Designing an antibody Fv against 5'(3')-deoxyribonucleotidase

The target is 5'(3')-deoxyribonucleotidase: MDEVLADTIGKFIALYEKRHNTKITINDFPGQEFHEVLPEAIRHTLREYINEPDFFRDIPVMEGAIPVVQQLHEKYDVYIVSAAMEFKYSMTAKLEWLNEHFPFISWTNIIFCGHKIVDVDIMIDDRVKNFVNFEGRKILFTSPHNLAVCNYQRADSWEEIGKLLL

The starting Fv, with its heavy and light chains each numbered sequentially: VH: EVQLVQSGAEVKKPGSSVKVSCKASGGTSSLAVISWVRQAPGQGLEWMGVINSIYGLTDYAQKFQGRVTITADESTSTAYMELSSLRSEDTAVYYCARGGSNYTFDPFFYWGQGTLVTVSS VL: NFMLTQPHSVSESPGKTVTISCTRSSGKPIRALLQWYQQRPGSAPTTVIYRANVRPSGVPDRFSGSIDSSSNSASLTISGLKTEDEADYYCQSYDLSLRVTVFGGGTKLTVL

Computed backbone of the complex, before any changes:
């Protein structure tokens, strides 16, 4: 969900700059974790913001996600999987967000979890760690933190996901 | 697919301002992130600035800071670039360009046709 | 800002291979977030390579890109040159700490 359907990092940057009336720098050479895109000095502020009750409620949708997921829904059994258990306020906000932007996805197809251990044929994710024990087809969704990753099929956008799967 | 259509050519006098439009179509979030790039006759490409219309955030090249204003109107899917205090050196073709994602610093996959602005006395 | 330095012009015969260099002038390493654009006379630029070595859909496989960390440079290589490849070529990257986009000076490719 995060960095695949929802622009979580973009939301944080915009909110931080608004609250502090300043521009923040972006790390040119991040590791593989999405928070490593941010300067180390403000990473604790990210943790504070993602624990706010409404942080996840109004995150902008990734470009092209809604129409492509709707087309995938017509062709496949689509499940939305989110590691939401880490943040106590995130589950309600994420559920309401999904109901607003992806109303065609049934609640029975939404999985909030700790570890993303699911029995599906295709997994689209931005984080390699979620692929480690997955045996199906893996598609790495491009994010600033995973640009150096190789050895996985990659999609740079939802338009590219559509070309691969539709 | 995203398409960018710009306003027509303009002739301006020194000291005046110009406002070039860039209308996006064909995407679900058709405006998203728009950069402006200019090219003087016989010269290379020069980045002017960017608007992330999702968040209303702008970044400008230092050379144009104070003279350029980039705005967006989501209701019409149109971005604007206004350049003030025009000089003859501002004679150029002005392009809008867009990436494929929500990220402000994405490759320029889509380009407008360009708008010639001529500054002459 | 850093600079991206390109040769002003290169030329080669049809069917041959040409390489256009793009060298970063600052102390920071050249990044994989580097693009190559082709611009034919009177036209808007088009992307031929992004993220150093990825071809967009519709770009011929005779176009390739690479990074050389030891020389702090990127290269666009065009094999099997065709007369239609005659154009201006620009590399482009970012200084994310300054939140700016930087273009190289451009290279005119002539196919003789």
């Amino acid at each position: 969900m995060d960095e695949v359907l929802a622009d979580t990092i973009g939301k944080f940057i915009a909110l931080y700059e608004k609250r502090h009336n300043t521009k923040i720098t972006i790390n040119d050479f991040p590791g593989q974790e999405f928070h490593e895109v941010l300067p180390e000095a403000i990473r604790h502020t990210l943790r504070e913001y993602i624990n706010e009750p409404d942080f996840f409620r109004d995150i902008p949708v990734m470009e092209g996600a809604i129409p492509v997921v709707q087309q995938l829904h017509e062709k496949y059994d689509v499940y939305i999987v989110s590691a939401a258990m880490e943040f106590k306020y995130s589950m309600t906000a994420k559920l309401e967000w999904l109901n607003e932007h992806f109303p065609f996805i049934s609640w029975t197809n939404i999985i909030f979890c700790g570890h993303k251990i699911v029995d599906v044929d295709i997994m689209i994710d931005d984080r390699v760690k979620n692929f480690v024990n997955f045996e199906g087809r893996k598609i790495l969704f491009t994010s600033p933190h995973n640009l150096a990753v190789c050895n996985y099929q990659r999609a740079d956008s939802w338009e590219e996901i559509g070309k691969l799967l539709l | 697919e995203v398409q960018l259509v710009q306003s027509g050519a303009e002739v301006k006098k020194p000291g005046s301002s110009v406002k070039v439009s860039c209308k996006a179509s064909g995407g679900t979030s058709s405006l998203a992130v728009i950069s402006w790039v200019r090219q003087a006759p016989g010269q290379g490409l020069e980045w002017m600035g960017v608007i992330n219309s999702i968040y209303g955030l702008t970044d400008y090249a230092q050379k144009f800071q104070g003279r350029v204003t980039i705005t967006a109107d989501e209701s019409t899917s149109t971005a604007y670039m206004e350049l003030s205090s025009l000089r003859s050196e501002d004679t150029a073709v002005y392009y809008c360009a867009r990436g494929g994602s929500n990220y402000t610093f994405d490759p320029f996959f889509y380009w407008g046709q360009g708008t010639l602005v001529t500054v002459s006395s | 800002n850093f600079m991206l330095t390109q040769p002003h012009s290169v030329s080669e015969s049809p069917g041959k291979t040409v390489t256009i260099s793009c060298t970063r002038s600052s102390g920071k390493p050249i990044r994989a977030l580097l693009q190559w654009y082709q611009q034919r006379p009177g036209s808007a630029p088009t992307t031929v390579i992004y993220r150093a070595n990825v071809r967009p859909s519709g770009v011929p496989d005779r176009f390739s890109g690479s990074i050389d960390s030891s020389s702090n440079s990127a290269s666009l290589t065009i094999s099997g040159l065709k007369t239609e490849d005659e154009a201006d070529y620009y590399c482009q990257s970012y200084d994310l700490s300054l939140r700016v986009t930087v273009f190289g000076g451009g290279t005119k490719l002539t196919v003789l």

All structures and outcomes here are computed, not measured in experiments.

The first variant carries light R99Y, in CDR-L3, and its complex with the target is predicted to be less tight than that of the starting design, our baseline. An aromatic ring replaces a positive charge, but neither design settles into a reliable pose, so contacts cannot explain the loss.

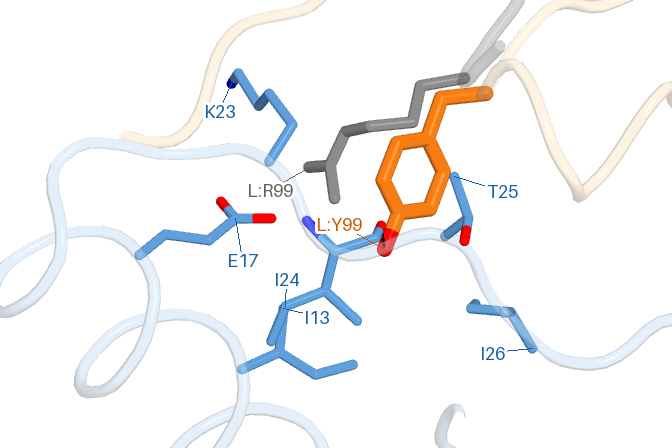
Light R99Y, with the old side chain in gray, the new in orange, and target residues including Glu17, Lys23 and Ile24 in blue. These views use one predicted model apiece and draw its polar contacts as dashes; the discussion ignores those that don't recur across predictions.

The light L96H + R99K variant is predicted to bind less avidly than the baseline. Lysine preserves the charge at position 99, while histidine makes position 96 more polar. The pose is again uncertain, and the effects of these CDR-L3 changes cannot be separated.

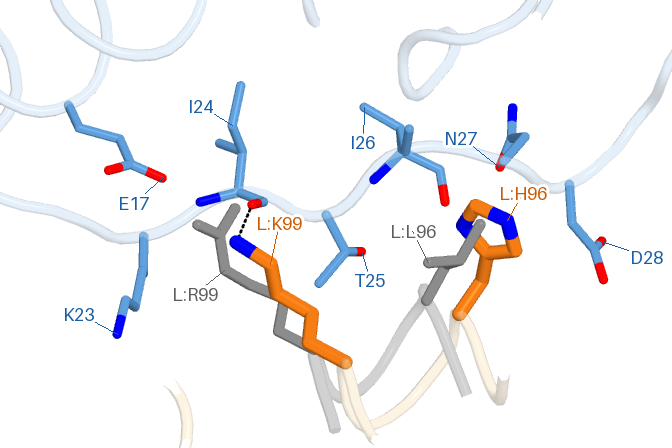
Light L96H + R99K, shown with target Glu17 and Lys23 through Asp28.

Swapping in light R31P is expected to leave the Fv a weaker binder. Proline removes a charge and restricts the CDR-L1 backbone, though without a dependable pose we cannot say whether either matters.

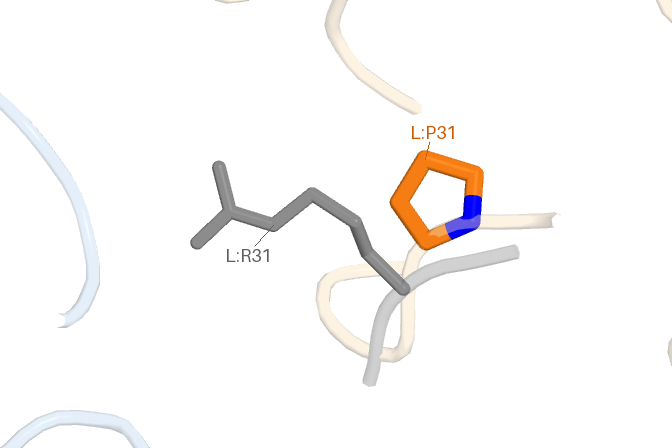
Light R31P, with the old binder laid onto the new pose and no target residue near enough to draw.

Light R31E is predicted to make the Fv a looser binder than the baseline, still with no settled pose. Both replacements of light Arg31 remove its positive charge and both fare worse, which tentatively suggests that arginine is useful here.

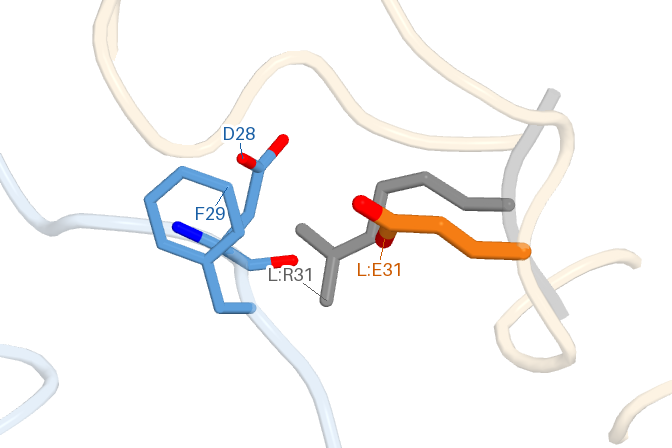
Light R31E, shown with target Asp28 and Phe29.

With heavy L57F + Y103R, the complex is predicted to be far tighter, and this variant becomes the baseline. A well-defined pose now appears. Heavy Arg103, in CDR-H3, forms salt bridges with target Glu3 and Asp7, lies against Met62 and hydrogen-bonds to the backbone of Thr142. Its positive charge suits those acidic loop residues in a way tyrosine cannot. Heavy Phe57, in CDR-H2, makes no lasting contact. The contacts therefore point toward the arginine, although a paired change cannot establish that.

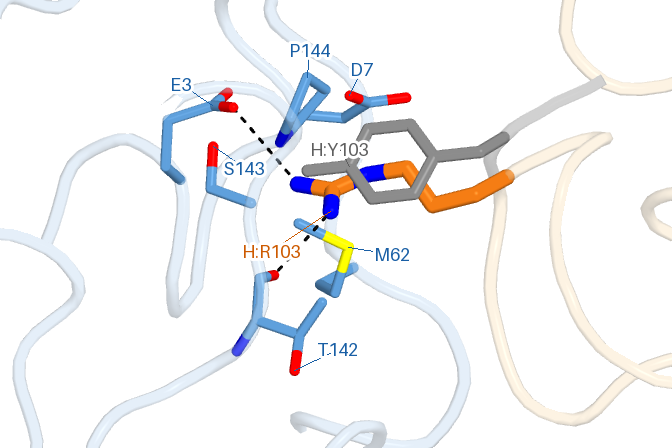
Heavy Y103R among target residues including Glu3, Asp7, Met62 and Thr142.

The heavy D59R + light L33K variant is expected to bind far less avidly than the baseline. Heavy Asp59, in CDR-H2, has a salt bridge with target Lys23, and light Leu33, in CDR-L1, rests against target Leu147. The changes would put like charges together at the first site and a charge against a hydrophobic side chain at the second. Either could explain why the pose becomes unreliable.

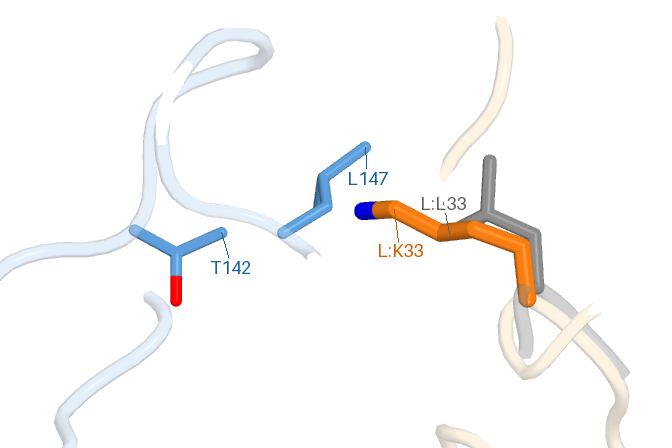
Light L33K, laid onto the earlier design's pose, with target Thr142 and Leu147.

Swapping in heavy N102Q is expected to give a stronger binder, and the change is kept. At this CDR-H3 position, asparagine and glutamine both hydrogen-bond to the backbone of target Val61 and Glu63 and sit against Met62 and Glu63. The unchanged contacts do not explain the gain; perhaps the extra methylene lets the amide reach its partners more comfortably.

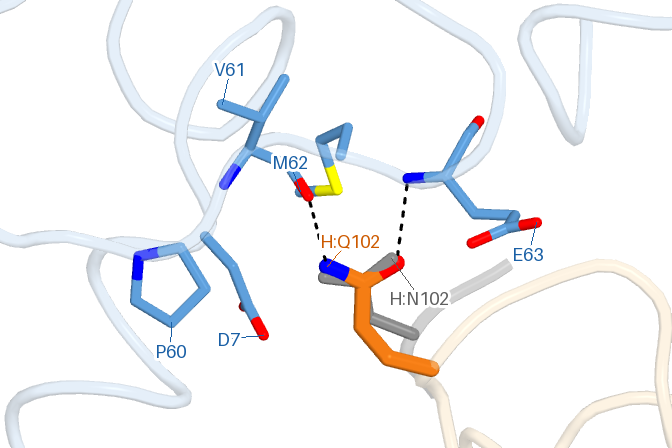
Heavy N102Q, shown with target Asp7 and Pro60 through Glu63.

Heavy F105L is predicted to make the Fv a much looser binder. In the baseline, this CDR-H3 phenylalanine lies against target Thr142 and Pro144; with leucine, no dependable pose remains. Hydrophobicity alone seems insufficient, possibly because a broad aromatic face fits against proline better than a branched side chain does.

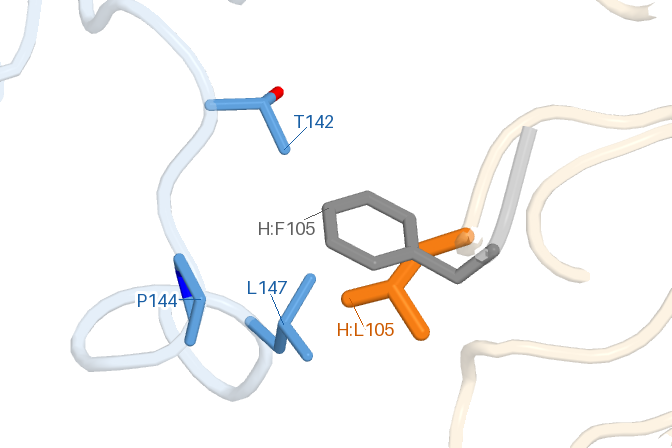
Heavy F105L, shown with target Thr142, Pro144 and Leu147.

The complex with the heavy R98Y + light S97M variant is predicted to be far less tight than the baseline's. Heavy Arg98, in CDR-H3, forms a salt bridge with target Glu63, while light Ser97, in CDR-L3, hydrogen-bonds to target Asp28 through both backbone and side chain. Tyrosine lacks the charge and methionine lacks the hydroxyl. The pose becomes uncertain, and either loss may be responsible.

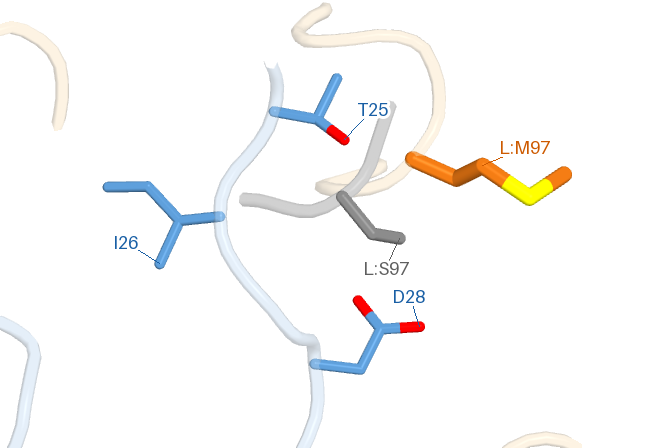
Light S97M, laid onto the earlier design's pose, with target Thr25, Ile26 and Asp28.

The heavy G100Q variant is predicted to bind more avidly, and it becomes the baseline. Glycine at this CDR-H3 position only grazes target Glu63. Glutamine hydrogen-bonds to target Ser157 and leans on the helical residue Glu159, so the gain plausibly comes from reaching a polar surface that glycine leaves unused.

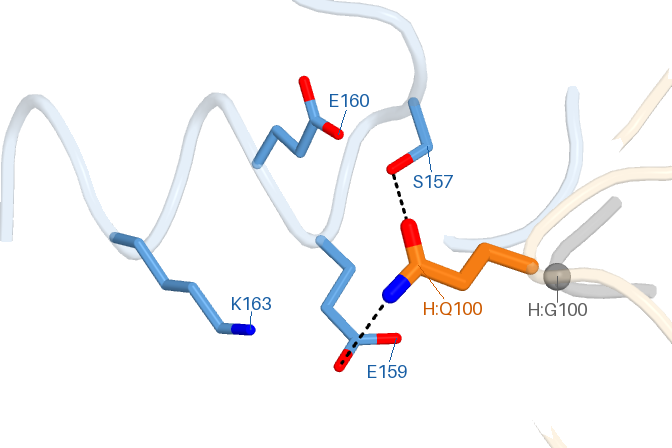
Heavy G100Q, shown with target Ser157, Glu159, Glu160 and Lys163.

Swapping in heavy F57L + light P29F is expected to leave the Fv a stronger binder, and both changes carry forward. The restored heavy Leu57 sits against Ala14 in a target helix, where phenylalanine has no steady partner. In CDR-L1, light Pro29 touches target Phe29, but its replacement makes no persistent contact.

The rest of the interface shifts too. Heavy Phe105 and light Ile30 gain contact with target Leu147, and heavy Arg103 recovers its salt bridge with target Asp7, which has lapsed in the meantime. In exchange, heavy Tyr55 stops packing against target Asp7, heavy Gln102 loses its hydrogen bond to the target Val61 backbone, and light Lys28 loses a salt bridge with target Asp28. The benefit may come from this overall reseating, and neither change can take sole credit.

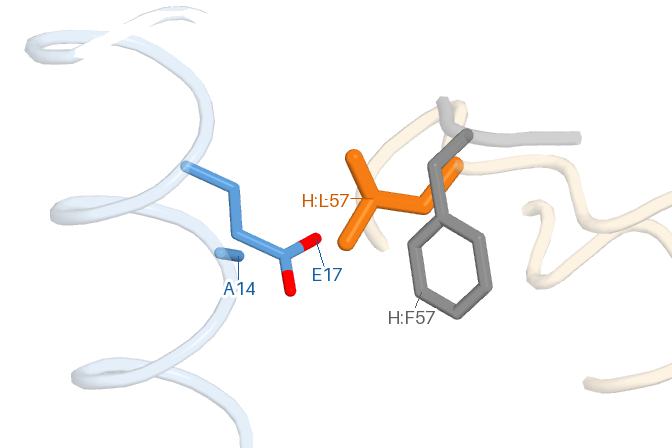
Heavy F57L, shown with target Ala14 and Glu17.

Heavy L57R + R98Y is expected to make the Fv a far looser binder than the baseline. The changes replace the leucine resting on target Ala14 and the arginine paired with target Glu63, and the pose is no longer reliable. Both variants containing heavy R98Y fare much worse, which casts suspicion on losing that salt bridge, although neither tests it alone.

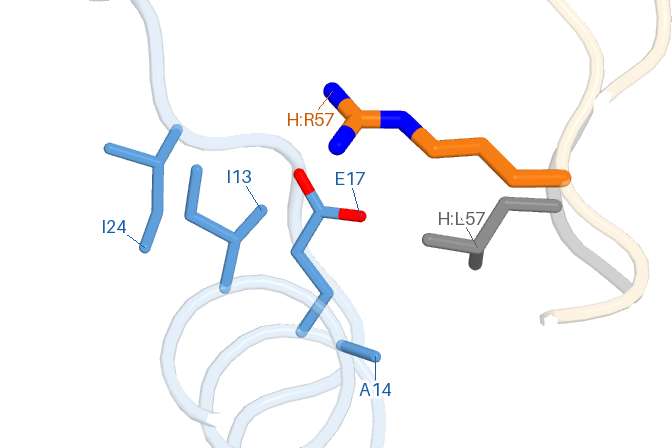
Heavy L57R, shown with target Ile13, Ala14, Glu17 and Ile24.

With heavy Q102R, the complex is predicted to be less tight than the baseline's. Glutamine lies against target Asp7 and Met62 and hydrogen-bonds to the Glu63 backbone. Arginine keeps only the Met62 contact and bonds to the Val61 backbone instead, while heavy Arg103 loses its salt bridge with target Asp7. A second large cation may disturb its neighbor, even on an acidic surface.

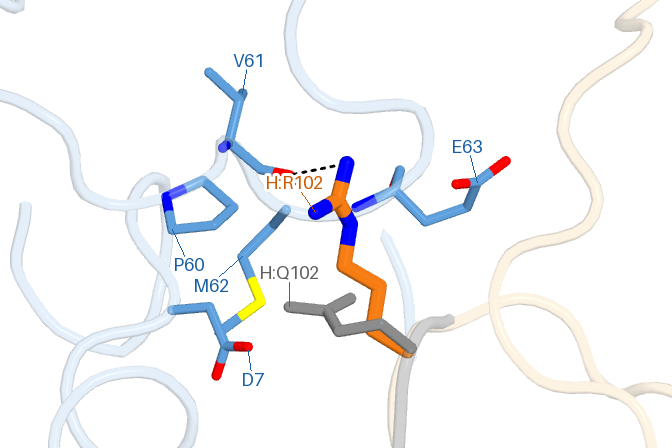
Heavy Q102R, shown with target Asp7 and Pro60 through Glu63.

The light I30V variant is expected to bind about as well as the baseline, which stays unchanged. Both side chains reach target Leu147 from CDR-L1, and light Leu96 gains a contact with target Asp28. Isoleucine's extra carbon appears dispensable.

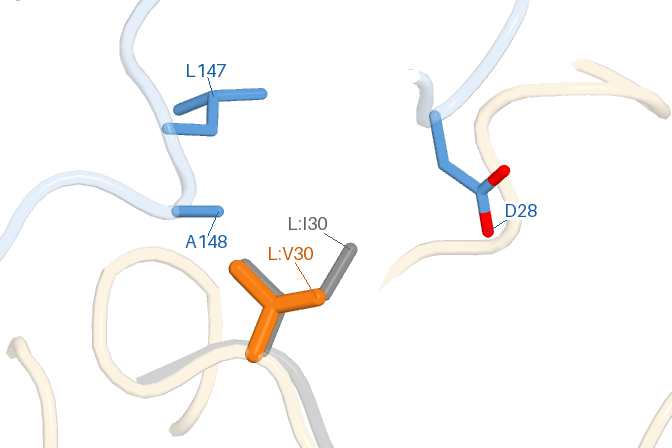
Light I30V, shown with target Asp28, Leu147 and Ala148.

The best design overall carries heavy G100Q + N102Q + Y103R and light P29F. It has a confidently modelled interface and is predicted to bind far more tightly than the starting Fv.

Its sequence is: VH: EVQLVQSGAEVKKPGSSVKVSCKASGGTSSLAVISWVRQAPGQGLEWMGVINSIYGLTDYAQKFQGRVTITADESTSTAYMELSSLRSEDTAVYYCARGQSQRTFDPFFYWGQGTLVTVSS VL: NFMLTQPHSVSESPGKTVTISCTRSSGKFIRALLQWYQQRPGSAPTTVIYRANVRPSGVPDRFSGSIDSSSNSASLTISGLKTEDEADYYCQSYDLSLRVTVFGGGTKLTVL

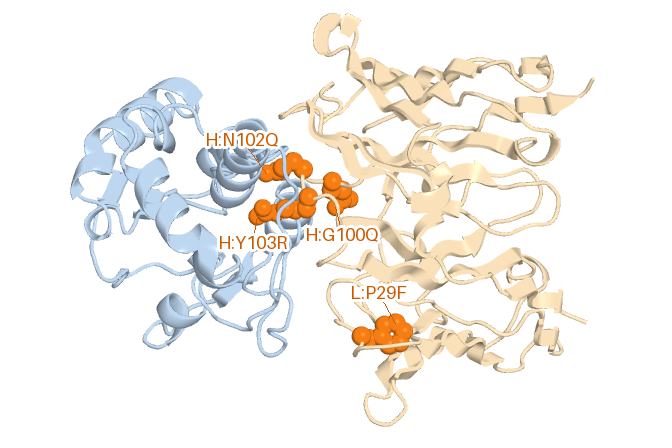
The final complex, with the target in pale blue, the binder in pale orange and side chains that differ from the start as orange spheres.

Against this target, the predictions favor an interface centered on CDR-H3. That means arginine at heavy 103 for target Glu3 and Asp7, glutamine at heavy 100 and 102 for target Ser157 and the Glu63 backbone, and an aromatic ring at heavy 105 against target Pro144. Around this center, they favor nonpolar side chains at light 30, 32, 33 and 96 for target Leu147, and leucine at heavy 57 for target Ala14.

The best model also pairs opposite charges: heavy Arg98 with target Glu63, heavy Asp59 with target Lys23, light Arg99 with target Glu17, and the untested light Arg51 with target Asp156 and Glu160. The predictions argue against replacing light Arg31 or Arg99, reducing heavy Phe105 to leucine, or adding a second arginine at heavy 102. Less certainly, since the evidence comes from paired changes, they also disfavor breaking the salt bridges at heavy 59 and 98 or putting a charge against target Leu147 or Ala14.